# Shaping a minibinder against Hsp20

The target was Hsp20 from Acidobacteriota, a member of the small heat-shock protein family of chaperones.

Target sequence: MSRKRVLIRRYAGEVKYRRPSGPLWEPAADIYKTSEGWVIKLDLAGVRPDDLEVLIVGDELIVRGVRRDSFINEGWSYYQLEITYSRFERAISIPCDWTQACIRSESREGWLIVHITCDK

The site combined β-strands with neighbouring loops and presented many charged side chains, especially arginines. An 86-residue minibinder faced it with two helices.

Starting binder sequence: GEKEIIEKIKANFQHYANDIEDLIETVESKEEMELAASQAKWYGTAQEYLIEKFPKLIKKDKKARELVAEINSLREKLEKLRKQYQ

Predicted complex (target, then binder):
């Protein structure tokens, strides 16, 4: 199985979103402009579909959740650790009327891909 | 080392507690409550993950245990408030 659609929840811009305090992982993202709108590709390697959430609050796309380190074996000793785990959040704004936009997302192979169809 | 790890865990737990308390104090609508409840779920998930990964470190540290209890209490308080919004 290669693809899973991710539910997207929308909130009006007047709704206050309290950004998490403290350090968190911010996944890298590529943003493409297309003839019909936008494509956003986030690097969520190691994130389970059940451990992520996609929100739209006003004019921001917010992707958040928790990345767990479930690969570790009890018999292993660490030598060098560079990968960031636990809470993550990435907020992305694009020039798009979100109230008119058609948005869908899919998760596959560690990518989250968000397709946004909107008027320019 | 372990000293650095437990200090980072406690700092994260303190942030979770502070953030949940702020959510309780500032929510003014059903939509904001839904967003706050979802956000608190992620603090709970992150807390659970850290406890699963570092159980001995957390068990040995009194402040870490107190913060876990505080976070649990704050999440319960938020859930009670959520029920008032339906």

All structures were computed, and each change in binding reflects a model's assessment of the interface, not a measurement. Each variant was made from, and compared with, the best design so far, called the template. Mutations always refer to the binder.

## Along helix 2

The first variant combined Glu32 to Asp, Trp42 to Lys and Tyr49 to His, and predicted binding fell sharply. In the template, Glu32 had contacted target Val15 and Lys16, Trp42 had lain across the strands around target Glu53 and Arg64, and Tyr49 had met the loops around target Arg68 and Tyr85. The variant could not be placed reliably. Lost aromatic surface was a plausible cause, but no mutation was isolated.

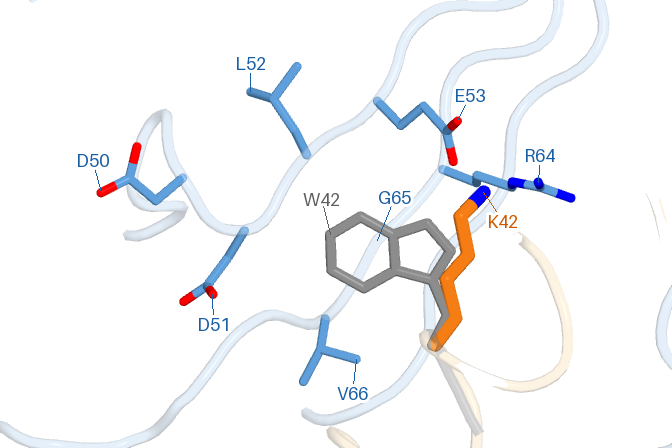
Trp42 to Lys, overlaid on the template's pose near target Asp51, Glu53 and Arg64, with the old side chain gray, the new one orange and target residues blue. Dashes in these pictures mark polar contacts in a single prediction; the text counts only contacts that most of the models share.

Leu35 to Phe with Thr45 to Tyr also greatly reduced predicted binding. Leu35 had rested against target Tyr11 and Tyr17, and Thr45 against target Val66. No dependable complex emerged, perhaps because one or both rings needed more room than these positions offered.

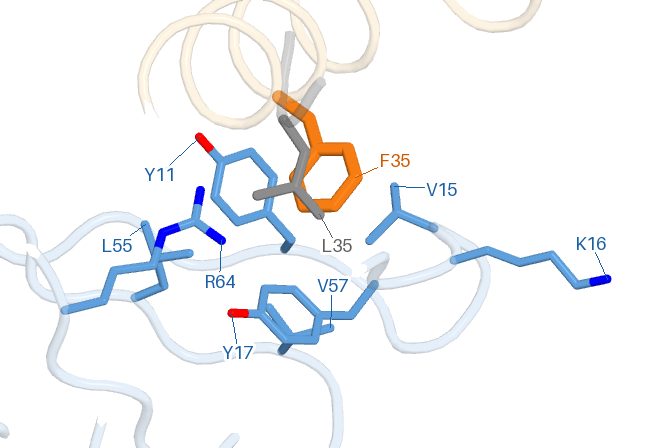
Leu35 to Phe beside target Tyr11, Val15 and Tyr17.

## Around the target's Arg18 and Ser21

With Tyr16 to Asn, Asp22 to Glu and Leu23 to Met, predicted binding was essentially unchanged. Asn16 replaced packing against target Arg87 with a hydrogen bond. Glu22 kept the salt bridge to target Arg18, while Met23 lost leucine's contact with that residue. Some contacts elsewhere also disappeared, including binder Glu52's salt bridge to target Arg68. The template was retained.

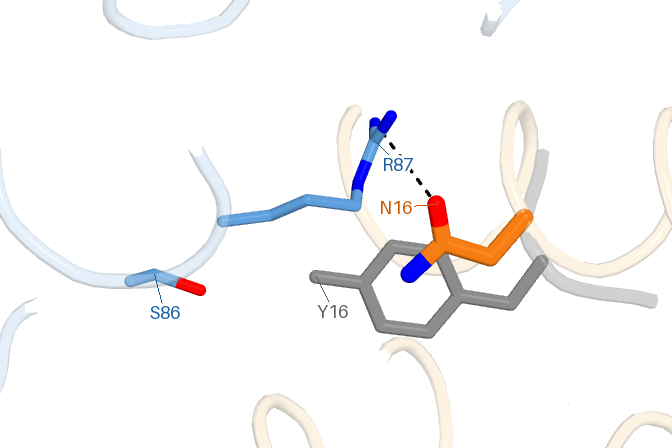
Tyr16 to Asn near target Ser86 and Arg87.

Asp22 to Glu alone made little difference to predicted binding and was not adopted. The longer side chain only grazed target Arg18, and binder Glu52 again lost its salt bridge. Neither close pairing seemed essential, although position 22 remained negatively charged.

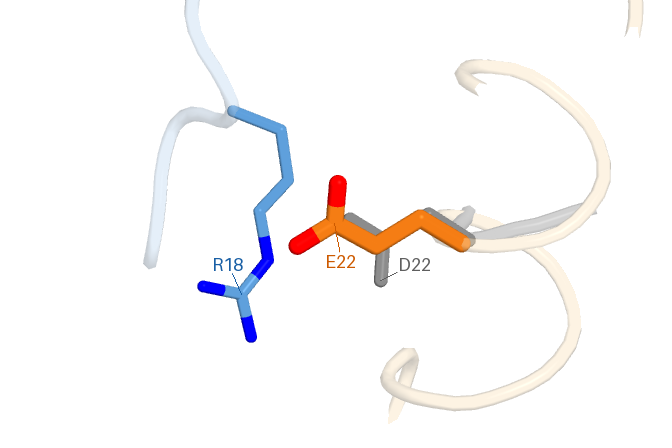
Asp22 to Glu beside target Arg18.

Predicted binding also held steady with Gln39 to Tyr. Glutamine's hydrogen bond to the backbone of target Arg18 gave way to packing against target Arg64 and a hydrogen bond to target Glu89. On the binder, Glu31 gained contacts while Glu32 and Ser38 lost some, suggesting an even trade. The template kept Gln39.

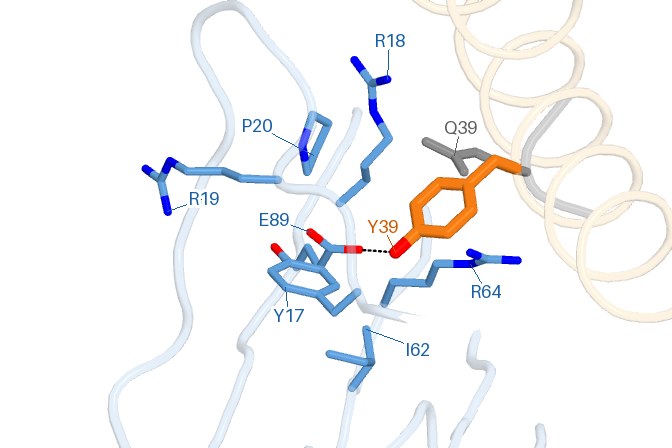
Gln39 to Tyr among target Arg18, Arg64 and Glu89.

Combining Glu31 to Lys, Leu35 to Ala and Gln39 to Gly severely reduced predicted binding and left the binder's placement uncertain. These mutations reversed a charge beside target Val15, trimmed the side chain facing target Tyr11 and Tyr17, and removed the amide bonded to target Arg18. Lost packing or glycine's tendency to destabilize helices could have contributed.

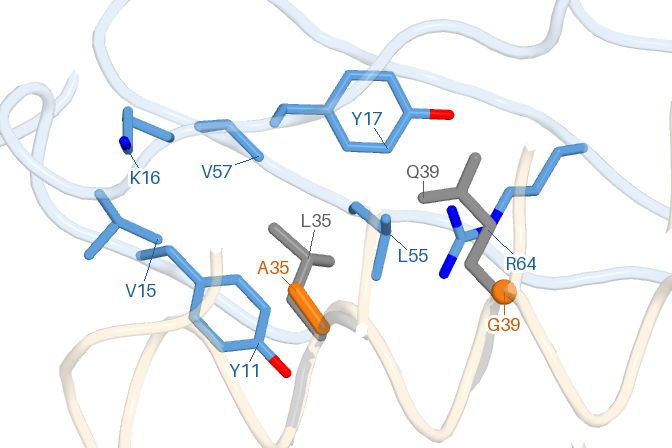
Leu35 to Ala and Gln39 to Gly, overlaid on the template's pose near target Tyr11, Tyr17 and Arg64.

Asp19 to Thr with Glu28 to Val brought another large drop in predicted binding. Asp19 had hydrogen-bonded to both the backbone and side chain of target Ser21, whereas Glu28, in a binder loop, had scarcely reached target Lys16. That made position 19 the likelier cause, though there was no trustworthy structure to inspect.

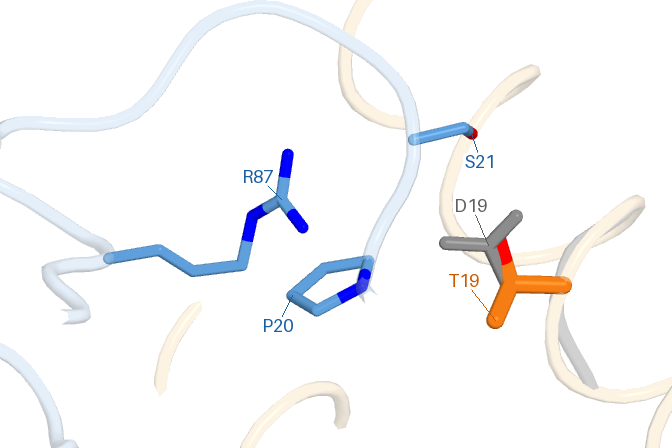
Asp19 to Thr, overlaid on the template's pose near target Pro20, Ser21 and Arg87.

## The target's strands and flanking loops

Leu35 to Ile together with Lys53 to Arg improved predicted binding. Ile35 preserved the hydrophobic contact with target Tyr11 and Tyr17, and binder Glu31 now also touched Tyr11. Arg53 kept lysine's salt bridge to target Asp69 but not its packing there. These modest changes did not clearly explain the gain. Both mutations entered the template.

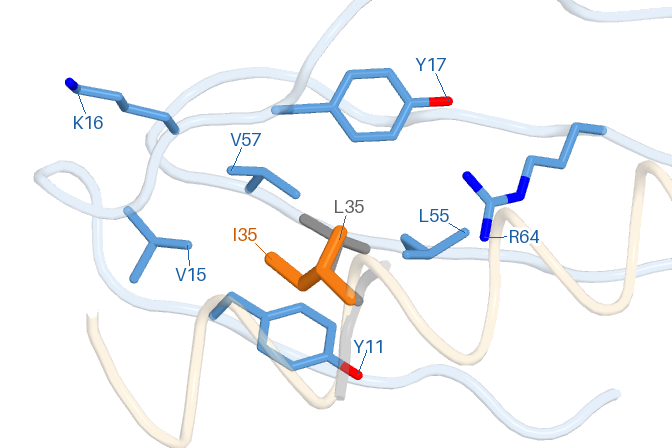
Leu35 to Ile beside target Tyr11, Val15 and Tyr17.

After Asp22 to Asn and Trp42 to Lys, predicted binding was far weaker, with no reliable arrangement of the two proteins. Asn22 removed the charge facing target Arg18. Lys42 replaced a broad ring that had contacted target Arg64, Gly65, Val66 and Arg87, so it may have both lost packing and repelled the arginines.

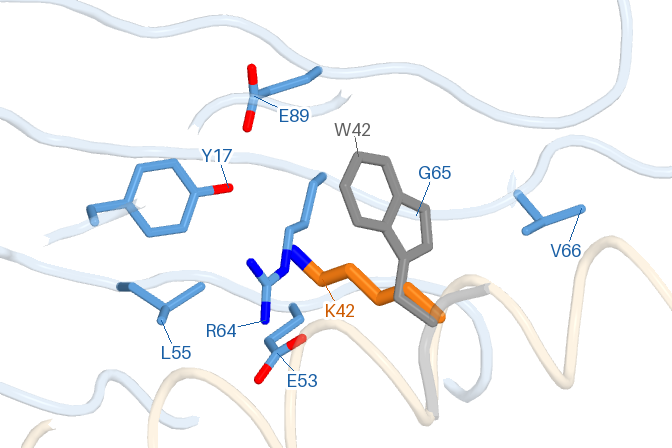
Trp42 to Lys, overlaid on the template's pose near target Glu53, Arg64 and Val66.

Glu31 to Ile plus Gln39 to Arg strongly reduced predicted binding. Glu31 had touched target Tyr11 and Val15, and Gln39 had bonded to the backbone of target Arg18. Both mutations made the binder more positive, which may have suited this arginine-rich site poorly, but the modelled complex was too uncertain to confirm that.

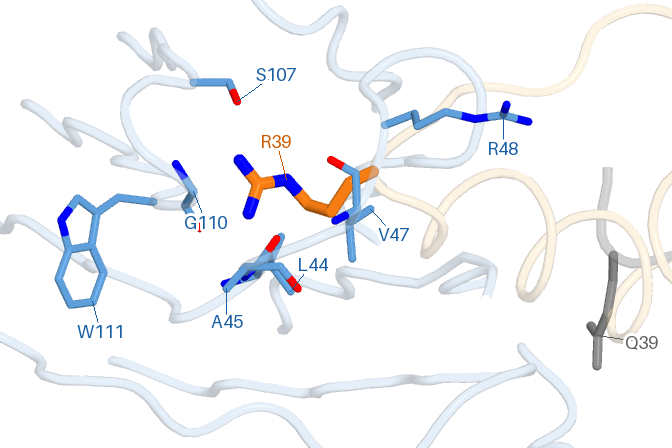
Gln39 to Arg, overlaid on the template's pose, with target Leu44, Arg48 and Trp111.

Ser38 to Pro with Ala46 to Trp reduced predicted binding. Pro38 touched target Glu53 but lost serine's hydrogen bonds to it and to target Arg64. Trp46 reached beyond target Arg87 to Val66, Arg68, Tyr85 and Ser86, while binder Trp42 lost contact with target Arg64. Proline lacks the backbone hydrogen that helices use for bonding, so distortion may have outweighed the added surface.

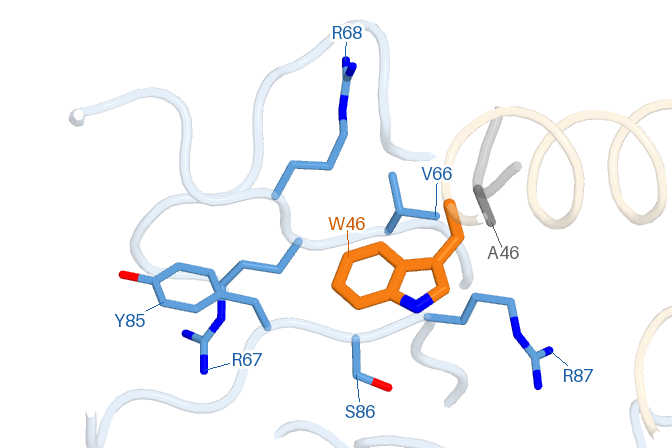
Ala46 to Trp among target Val66, Arg68, Tyr85 and Arg87.

## Helix 1 and the neighbouring face of helix 2

Asp19 to Glu, Asp22 to His and Gln39 to Met together caused a steep fall in predicted binding. All three altered polar contacts with one target loop, at Ser21 and Arg18. No credible complex resulted, and their effects could not be separated.

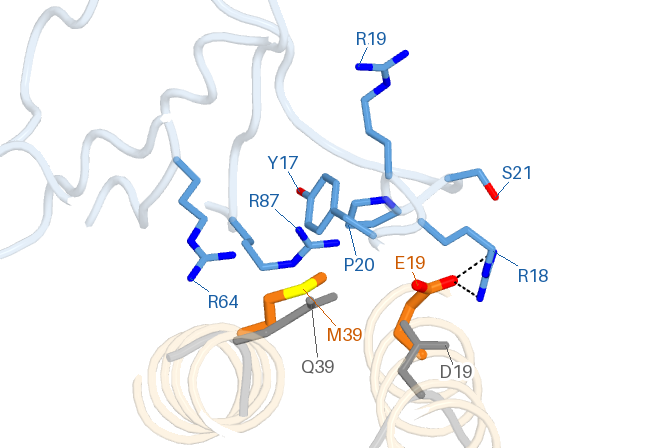
Gln39 to Met and Asp19 to Glu near target Arg18, Pro20 and Ser21.

Asp19 to Met by itself greatly reduced predicted binding and left no well-defined placement. Methionine could not reproduce aspartate's hydrogen bonds to target Ser21. Together with the threonine and glutamate variants, this suggested that the position needed a short carboxylate.

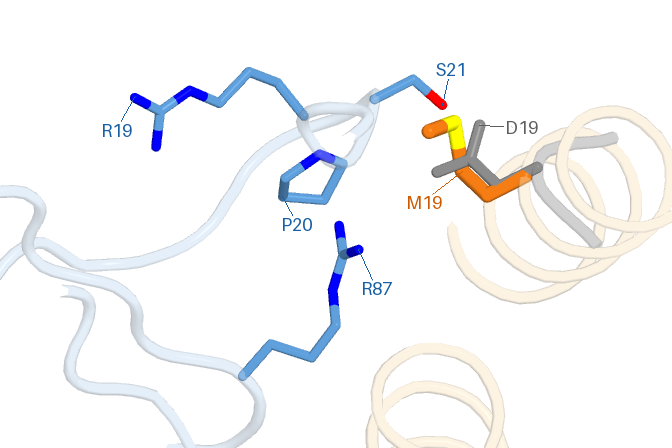
Asp19 to Met, overlaid on the template's pose near target Pro20, Ser21 and Arg87.

Asn12 to Glu improved predicted binding. Asparagine had only brushed target Pro23, whereas the longer, charged glutamate formed a salt bridge with target Arg87. This apparently outweighed a lost hydrogen bond between binder Tyr49 and the backbone of target Asp69. Glu12 joined the template.

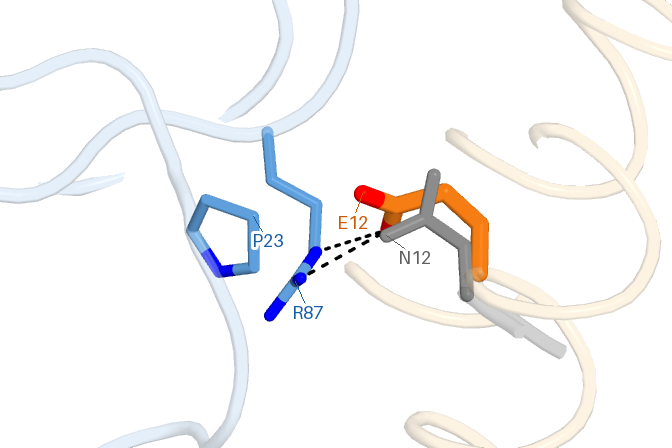
Asn12 to Glu near target Pro23 and Arg87.

With His15 to Asp, Asp22 to Ser and Ser38 to Trp, predicted binding declined. Asp15 still touched target Ser21 but lost histidine's hydrogen bond, and Ser22 gave up the salt bridge to target Arg18. Trp38 exchanged hydrogen bonds to target Glu53 and Arg64 for packing against target Arg9. Binder Glu12 also lost its salt bridge.

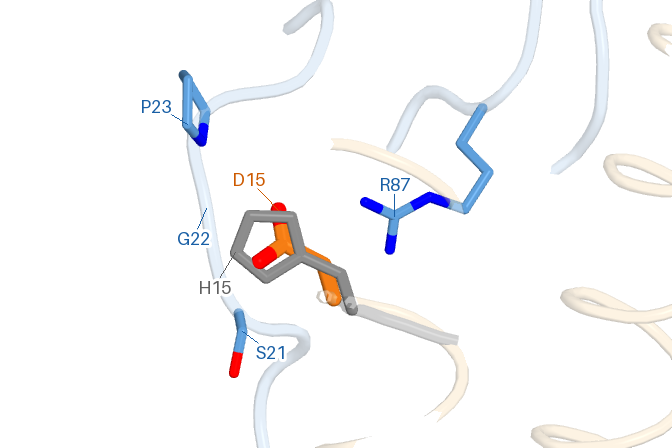
His15 to Asp beside target Ser21, Gly22 and Pro23.

His15 to Asp, Leu23 to Ala and Ser38 to Trp improved predicted binding, and all three were kept. Asp15 again touched target Ser21, Ala23 lost contact with target Arg18, and Trp38 spread across target Leu7, Arg9 and Glu53. Binder Glu12 kept its salt bridge and added a hydrogen bond to target Ser86, while Gln39 lost its backbone partner. This variant differed from the preceding one only in having Asp22 and Ala23. Retaining the acid, shrinking its neighbour, or both may have allowed the better fit.

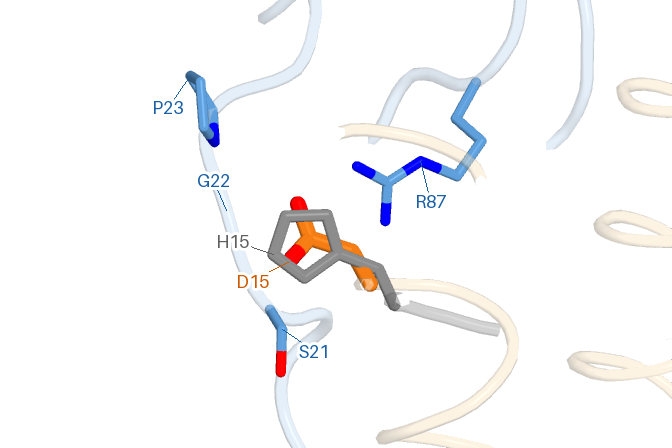
His15 to Asp with target Ser21, Gly22, Pro23 and Arg87.

## The interface as a whole

That last variant was the best design, with a confidently modelled interface and predicted binding far above the start. It carried Asn12 to Glu, His15 to Asp, Leu23 to Ala, Leu35 to Ile, Ser38 to Trp and Lys53 to Arg.

Final binder sequence: GEKEIIEKIKAEFQDYANDIEDAIETVESKEEMEIAAWQAKWYGTAQEYLIERFPKLIKKDKKARELVAEINSLREKLEKLRKQYQ

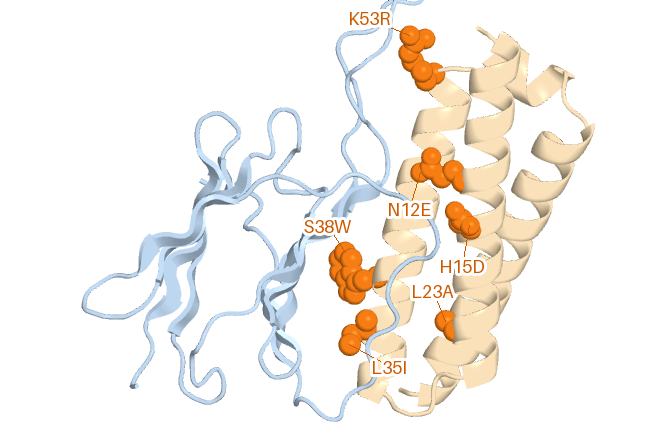
The final complex, with the target pale blue, the binder pale orange and side chains that differ from the start shown as orange spheres.

On helix 1, the predictions favored acidic side chains: Asp19 bonded to target Ser21, and Glu12 paired with target Arg87. Single mutations supported both. An acid at position 22, near target Arg18, also seemed preferable, though it was only ever removed alongside other changes.

On helix 2, they favored a medium-sized aliphatic residue at 35 against target Tyr11 and Tyr17, tryptophans at 38 and 42 across the strands, and Tyr49 against the loops. This evidence came from combined mutations, and Trp38 appeared in both a gain and a loss. Positions 16, 23 and 39 tolerated some substitution.

The predictions argued against replacing Asp19, adding positive charge at 31, 39 or 42, putting rings at both 35 and 45, and introducing proline or glycine into the middle of helix 2.